Mutating a minibinder against a Chitinophagaceae HMA domain-containing protein

The target is an HMA domain-containing protein from Chitinophagaceae, possibly just one domain of it: MPAKNVTLQFPNFTSMKRMVERCSLQVTSFDTMNYTISGNFTPDIMTMAINQLGAEVFAGQRAGVHFF

The starting design is an 84-residue minibinder: SPEEEEKKRKALIILEKSVRDLRELVKIFKDPKVRKFLRERIELYKLIIKKAYDADIDFVSFSGNDPKEAVRAVLEKELEKRNQ

Folding the sequences together gives this model.
């Protein structure tokens, strides 16, 4: 399955950091204030993030701090 | 006013935490261009913190009582200044 750009919200910074540790090459932006990461994630990465790191798909659209 | 001081205090807490969190994240990224971008962004946050302590930044004029939104607005404004 091809990767697509999605935004995931994590429950805390620790989980967010672990996502970056596992998937840094796929990350396109993040926001440490609301623990979101955007990236080009495959379905397998999405499943891992949701099931292992407590991620949820983030539907909000906010003008925020973009690091990339 | 007490409300203004509390908004500023909350915004500073968020900014200082963001600097600490960004410093941890920069250690994880391996791409030198990404690491350089993050270090530059950390310096921007530090500049805003300094300006807030020097009373050179007004958080009150940005959005309601949400301190995260006040921080976002100040960051966006500072980035706009750098692009002009």
């Amino acid at each position: 399955m091809p990767a697509k750009n999605v935004t995931l919200q994590f429950p805390n910074f620790t989980s967010m950091k672990r996502m970056v540790e596992r998937c840094s090459l796929q990350v396109t932006s993040f926001d440490t204030m609301n623990y979101t990461i955007s990236g080009n994630f495959t379905p397998d990465i999405m499943t891992m993030a949701i099931n292992q790191l407590g991620a949820e798909v983030f539907a909000g659209q906010r003008a925020g701090v973009h690091f990339f | 006013s007490p409300e203004e001081e509390e908004k500023k205090r909350k915004a500073l807490i968020i900014l200082e935490k963001s600097v600490r969190d960004l410093r941890e994240l920069v250690k994880i990224f391996k791409d030198p261009k990404v690491r350089k971008f993050l270090r530059e962004r950390i310096e921007l946050y530090k500049l805003i913190i300094k300006k807030a302590y020097d009373a050179d930044i007004d958080f009150v004029s940005f959005s309601g009582n949400d301190p995260k939104e006040a921080v976002r607005a100040v960051l966006e404004k500072e980035l706009e200044k750098r692009n002009q």

The site spans a target helix bearing Phe13, Lys17 and Val20, strands bearing Phe30, His66 and Phe67, and nearby loops. The binder's first helix lies against the target helix and Phe30, followed by a loop carrying the binder's Phe29. Its second helix meets target His66, Phe67 and Phe68, while its third covers target Met33 and forms salt bridges with target Asp31 and Arg62.

All structures and binding effects here come from computation, not measurement. Each mutant changes binder residues in the current lead, the best design so far, and is discarded unless it improves on that lead.

Q: After Phe37→Met and Leu75→Phe, does the binder attach to the target better than before?

A: No, it is predicted to attach less well. In the second helix, Phe37 lies against target His66 and Phe67, whereas methionine meets target Phe30. In the third, Leu75 only grazes target Val65, and phenylalanine reaches target Phe68. The binder shifts, and its Leu25 loses target Lys17, Val20 and Phe30, which may outweigh the new contacts.

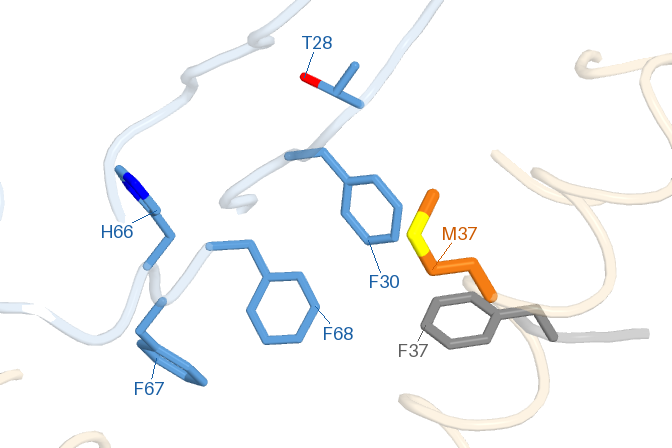
Phe37→Met near target Phe30, His66 and Phe67, with the old side chain gray, the new one orange and target residues blue. The close-ups each come from a single predicted structure, whose polar contacts are dashed; only those that persist from model to model count as bonds in the text.

Q: What's the binding verdict on Lys17→Asn and Phe29→Met?

A: Unfavorable: weaker predicted binding. The binder's Lys17, in the first helix, gives up only glancing contact. Phe29, however, spans target Val20, Ser24, Val27, Phe30 and Phe68, and methionine keeps just Phe30. A flexible chain probably covers this largely hydrophobic patch less well than a broad ring.

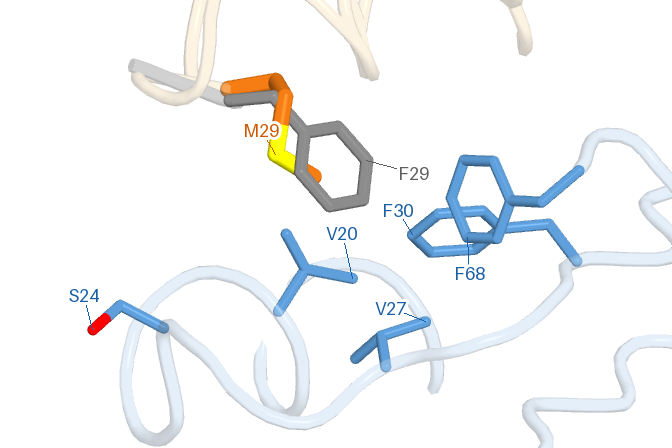
Phe29→Met among target Val20, Ser24, Val27, Phe30 and Phe68.

Q: Is Glu24→Ile with Ile28→Lys an upgrade?

A: No, a predicted downgrade. In the first helix, Glu24 forms a salt bridge with target Lys17, and Ile28 rests on target Lys17, Val20 and Glu21. Neither replacement holds a steady contact, and the binder sits differently. Removing a negative charge and adding a positive one near that target lysine plausibly contributes.

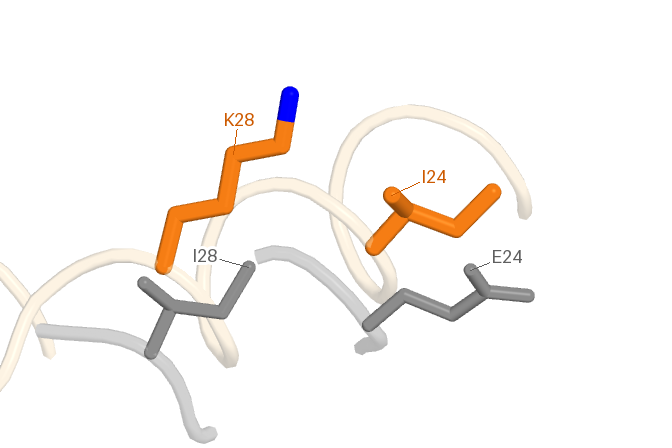
Glu24→Ile and Ile28→Lys, with the lead superimposed on the mutant.

Q: Relative to the current lead, would Phe29→Val and Arg72→Gln be expected to raise or lower binding?

A: Lower it, most likely. Valine seems too short for the patch under Phe29 and only brushes target Val20. In the third helix, Arg72 gives up target Met33 and its salt bridge to target Asp31, with glutamine touching target Phe67 instead. Either loss could matter.

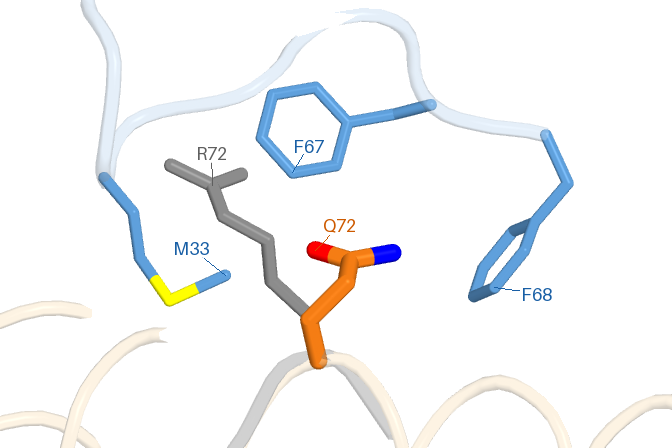
Arg72→Gln with target Met33, Phe67 and Phe68, the binders superimposed.

Q: With Leu22→Lys and Ile28→Val, does the binder hold on better?

A: No, predicted binding is far weaker, and the binder cannot be placed reliably. In the lead, Leu22 of the first helix sits against target Phe30 and Phe67, where burying a charge is likely costly. Valine also shortens the side chain facing the target helix, though that is chemically the milder change.

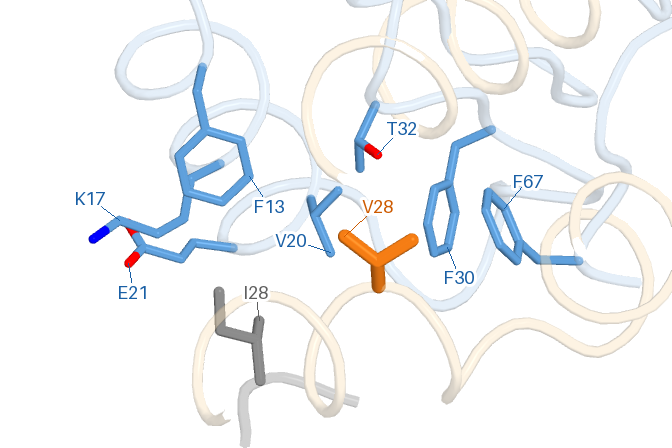
Ile28→Val overlaid on the lead's pose, near target Lys17, Val20 and Glu21.

Q: What's the verdict on Asp21→Asn and Glu24→Lys?

A: Very unfavorable: much weaker computed binding, with no dependable pose. In the lead, Asp21 touches target Phe13 and Thr32, and Glu24 pairs with target Lys17. These mutations strip two negative charges from the first helix and probably turn that attraction into repulsion.

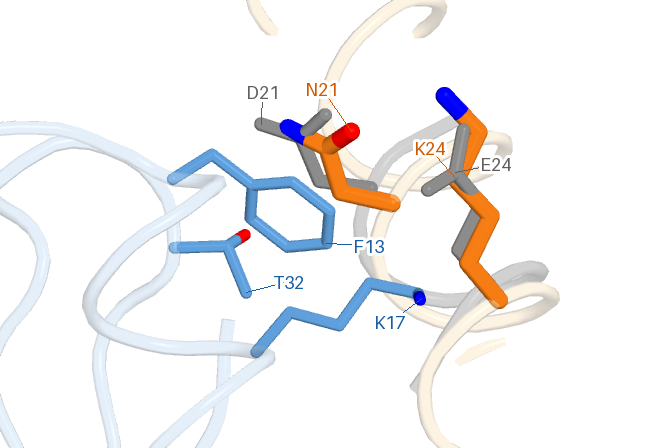
Asp21→Asn and Glu24→Lys beside target Phe13, Lys17 and Thr32.

Q: Does Asp21→Tyr with Glu76→Gln count as an upgrade?

A: No, it is modelled as a downgrade. Tyrosine loses the aspartate's contacts with target Phe13 and Thr32, and the binder takes another orientation. Position 76, in the third helix, has no steady contact before or after, so the bulky tyrosine is the likelier cause.

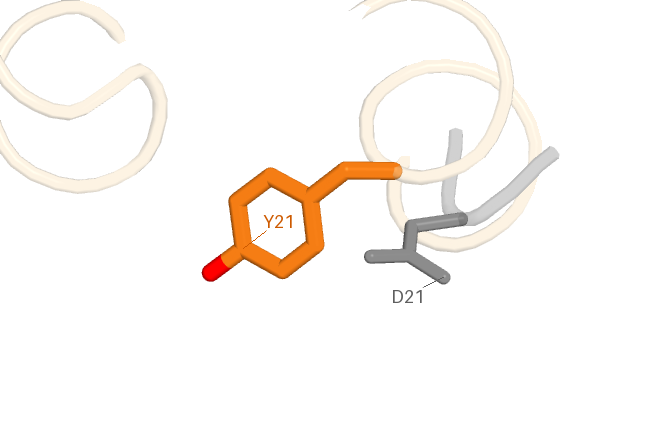
Asp21→Tyr, with the lead superimposed on the mutant.

Q: Should we expect Leu22→Tyr and Phe37→His to raise or lower binding?

A: Lower it, by the prediction. Position 22 trades target Phe30 and Phe67 for Thr32, while position 37 trades target His66 and Phe67 for Phe68. Binder Leu25 also loses target Lys17. The more polar replacements may be poorer partners for this aromatic surface.

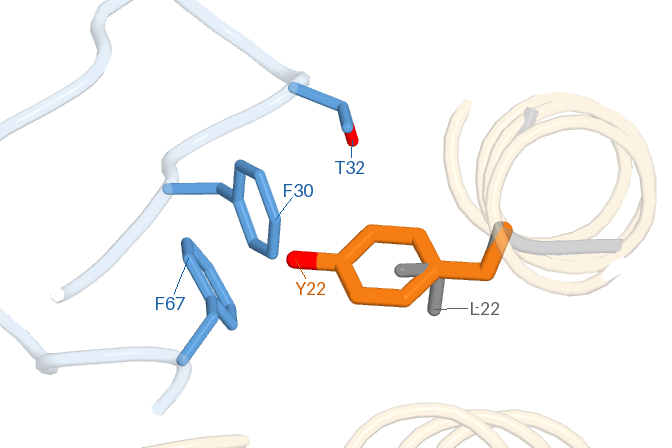
Leu22→Tyr beside target Phe30, Thr32 and Phe67.

Q: After Phe29→Tyr and Phe37→Tyr, is attachment better than before?

A: No, it is predicted to be weaker. Each ring gains a hydroxyl. Tyr37 keeps its neighbors and adds a hydrogen bond to the backbone of target His66. Tyr29 gains target Phe67 but loses target Val27, Phe30 and Phe68, suggesting that a hydroxyl fits poorly there.

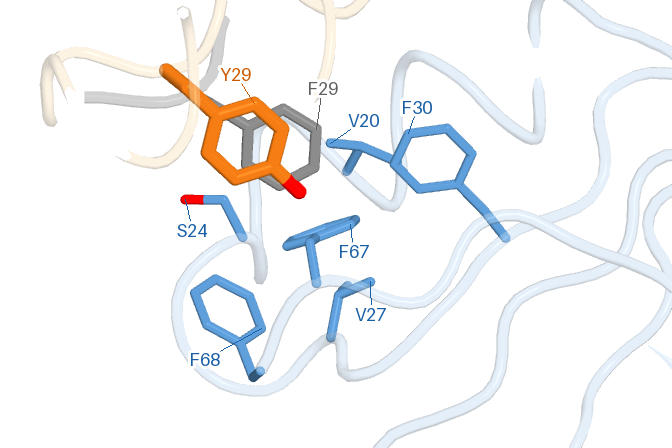
Phe29→Tyr among target Val20, Ser24, Val27, Phe30, Phe67 and Phe68.

Q: What's the binding verdict on Lys7→Ala and Glu69→Lys?

A: Indifferent: no real change is predicted. Position 7, in the first helix, has no steady target contact either way. Reversing the charge at 69, in the third, removes a salt bridge to target Arg62, which therefore seems dispensable. Elsewhere, binder Arg72 gains target Ala63 and binder Leu38 loses target Phe67.

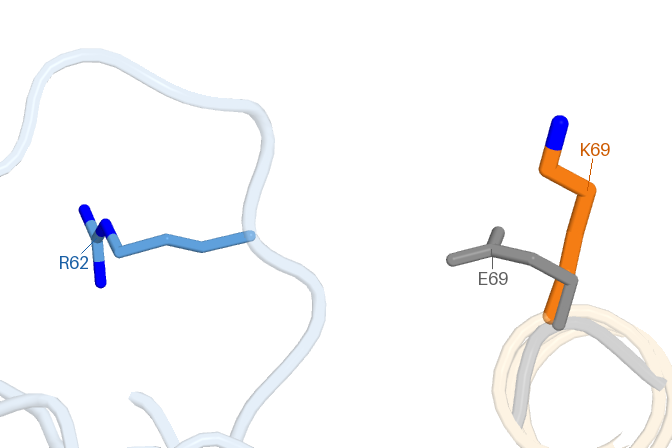
Glu69→Lys beside target Arg62.

Q: Is Leu25→Trp with Tyr45→Leu an upgrade?

A: No, a large predicted downgrade, leaving the pose uncertain. In the lead's first helix, Leu25 nestles among target Phe13, Lys17, Val20 and Phe30, where tryptophan may be too large. Tyr45, in the second helix, only skims target Val65 and Phe67, but its loss could contribute.

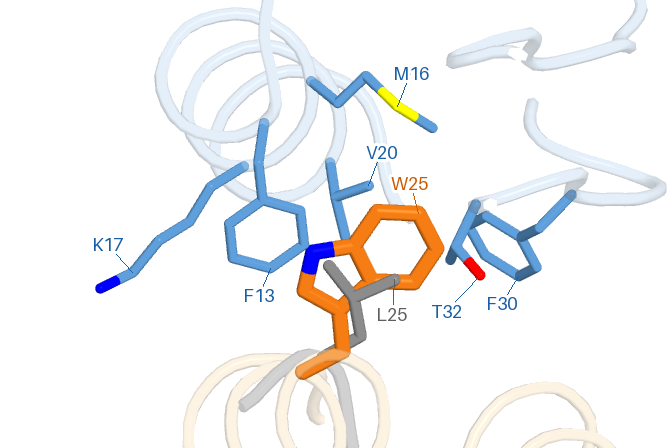
Leu25→Trp among target Phe13, Lys17, Val20 and Phe30.

Q: Relative to the current lead, would Glu24→Lys and Leu38→Phe raise or lower binding?

A: Lower it sharply, in the prediction, and no trustworthy complex emerges. Lysine again replaces the partner of target Lys17, so repulsion is a plausible cause. Leu38, in the second helix, already touches target Phe30 and Phe67, and a ring could crowd them.

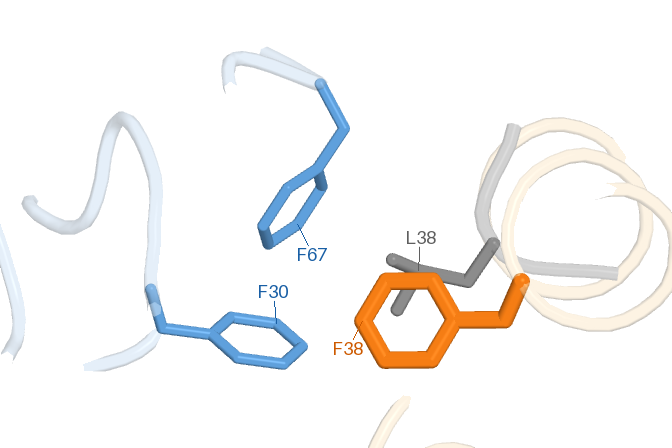
Leu38→Phe beside target Phe30 and Phe67.

Q: With Phe29→Leu and Lys68→Gln, does the binder attach better?

A: No, predicted binding is about as before. Leucine covers less than phenylalanine but retains both target Val20 and Phe30, which neither methionine nor valine manages and which may be enough. In the third helix, position 68 exchanges a hydrogen bond to the backbone of target Met33 for packing against that residue.

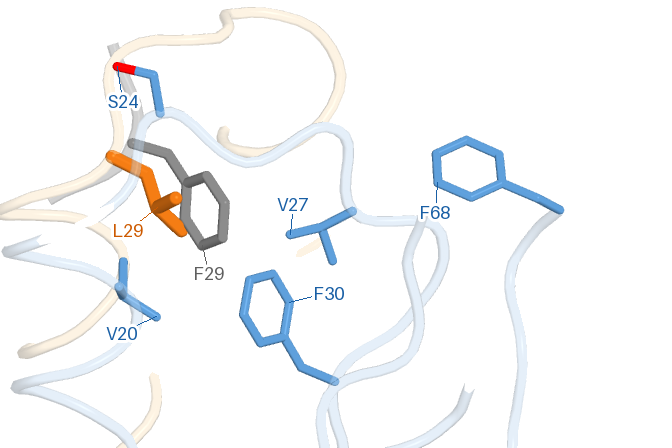
Phe29→Leu among target Val20, Ser24, Val27, Phe30 and Phe68.

Q: What's the verdict on Leu25→Pro and Leu75→Pro?

A: Very unfavorable: far weaker modelled binding, without a reliable placement. Proline lacks the backbone hydrogen that helical bonding needs, so it may distort the first and third helices. The binder also gives up the leucine that sits among target Phe13, Val20 and Phe30.

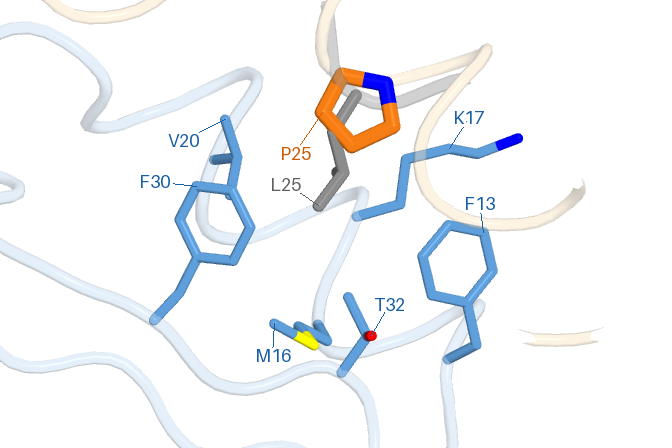
Leu25→Pro overlaid on the lead's pose, near target Phe13, Val20 and Phe30.

Q: Is Asp21→His with Lys68→Gln an upgrade?

A: Yes, a predicted upgrade, and this mutant becomes the current lead. Histidine keeps the contacts with target Phe13 and Thr32, and Gln68 again lies against target Met33. Binder Leu22 now reaches target His66, and binder Arg41 gains packing and a hydrogen bond there, although binder Leu38 loses target Phe67. Histidine's compact ring may suit a spot where tyrosine does not settle. Still, neither mutation is tested alone, so the credit belongs to the pair.

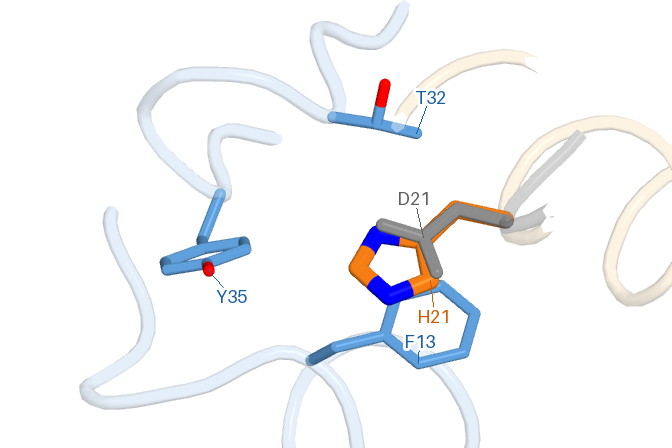
Asp21→His beside target Phe13, Thr32 and Tyr35.

Q: Against this new lead, would Arg41→Met and Arg72→Val be expected to raise or lower binding?

A: Lower it greatly, most likely. Arg41, in the second helix, hydrogen-bonds to target His66 and the backbone of target Val65. Methionine cannot replace those bonds, and in the reoriented complex it meets target Phe30, Asp31 and Thr32. Position 72 loses its grip, including the salt bridge to target Asp31. The arginines' polar contacts may help orient the binder.

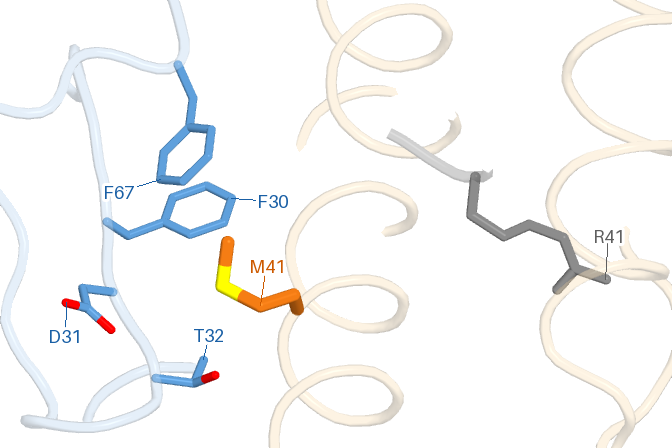
Arg41→Met with target Phe30, Asp31, Thr32 and Phe67, the binders superimposed.

Q: After Leu25→Phe and Arg41→Lys, does the binder attach better than before?

A: No, it is computed to attach less well. Phenylalanine keeps the leucine's contacts and adds target Met16 and Thr32. Lysine preserves the arginine's charge but loses its hydrogen bonds and merely grazes target Val65. Charge alone seems insufficient at 41, though crowding at 25 is also possible.

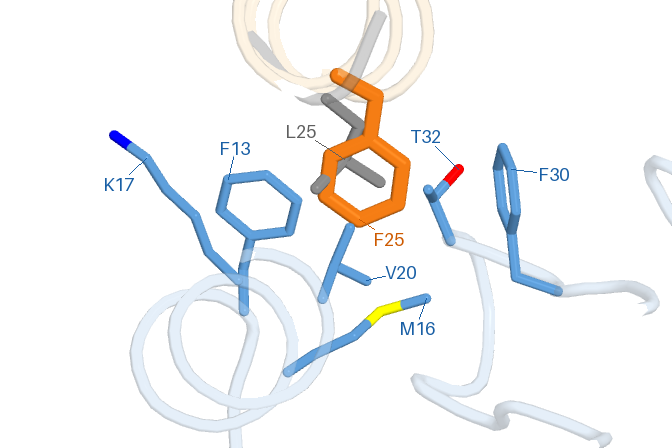
Leu25→Phe among target Phe13, Met16, Lys17, Val20, Phe30 and Thr32.

Q: What's the binding verdict on Leu12→Ile and Ile28→Val?

A: Favorable: stronger predicted binding, so both mutations join the current lead. Position 12, in the first helix, has no steady target contact either way, and valine keeps target Lys17, Val20 and Glu21. Binder Glu24 adds packing against target Lys17, and binder Lys30 gains a backbone hydrogen bond to target Ser24. The smaller valine may let this region settle closer, though its effect is not isolated.

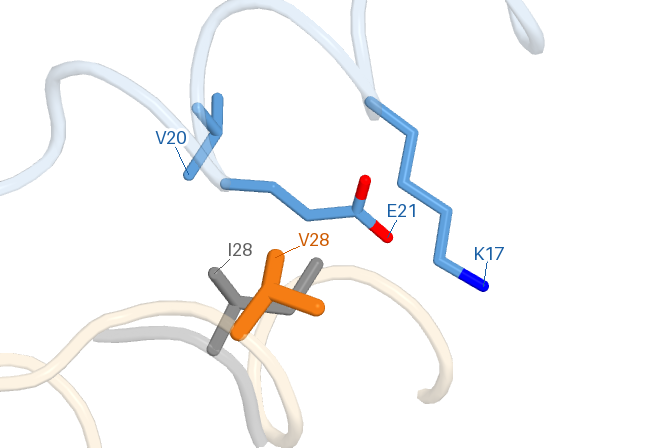
Ile28→Val beside target Lys17, Val20 and Glu21.

Q: Is Leu22→Lys with Arg41→Leu an upgrade?

A: No, a large predicted downgrade. The binder docks differently, and position 22 loses target Phe30 and His66. Position 41 abandons its hydrogen bonds and lands on target Phe13 and Thr32. Both mutants carrying Lys22 fare very badly, which suggests that the aromatic surface rejects this charge.

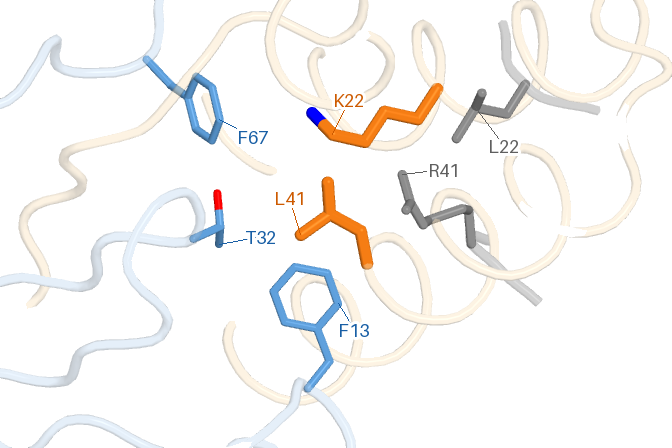
Leu22→Lys and Arg41→Leu with target Phe13, Thr32 and Phe67, the binders superimposed.

The best design carries Leu12→Ile, Asp21→His, Ile28→Val and Lys68→Gln, and is predicted to bind far better than the start, with a confidently modelled interface: SPEEEEKKRKAIIILEKSVRHLRELVKVFKDPKVRKFLRERIELYKLIIKKAYDADIDFVSFSGNDPQEAVRAVLEKELEKRNQ

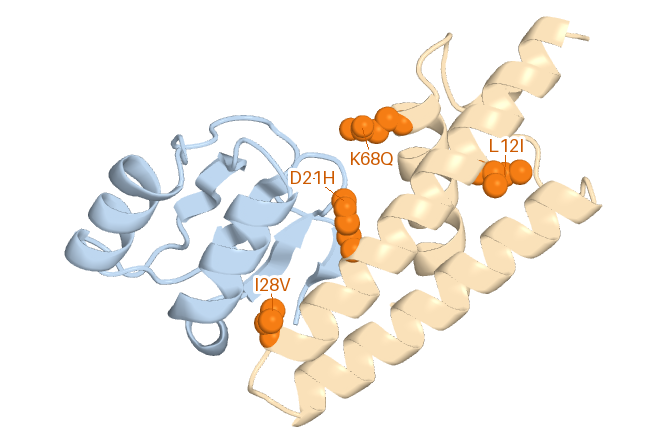
The final complex, with the target pale blue, the binder pale orange and the side chains that differ from the start as orange spheres.

The predictions favor a binder with a closely fitted hydrophobic center, though paired mutations make each position's role an inference. Binder Leu22, Leu25 and Leu38 gather around target Phe30, and binder Phe37 covers target His66, Phe67 and Phe68. Position 29 does best reaching both target Val20 and Phe30, with phenylalanine or apparently leucine. Valine suits 28 and histidine suits 21, while binder Ile14, Gln68 and Val71 surround target Met33.

Around that center, the predictions favor specific polar partners: glutamate at 24 for target Lys17, arginine at 41 for target Val65 and His66, and arginine at 72 for target Asp31. In the best design, binder Tyr45 also hydrogen-bonds to target His66, and binder Glu76 takes over the salt bridge to target Arg62. The mutations to avoid appear to be lysine at 22, 24 or 28, tyrosine at 21, 22 or 29, valine or methionine at 29, large rings at 25 or 38, loss of Arg41, and proline within the helices.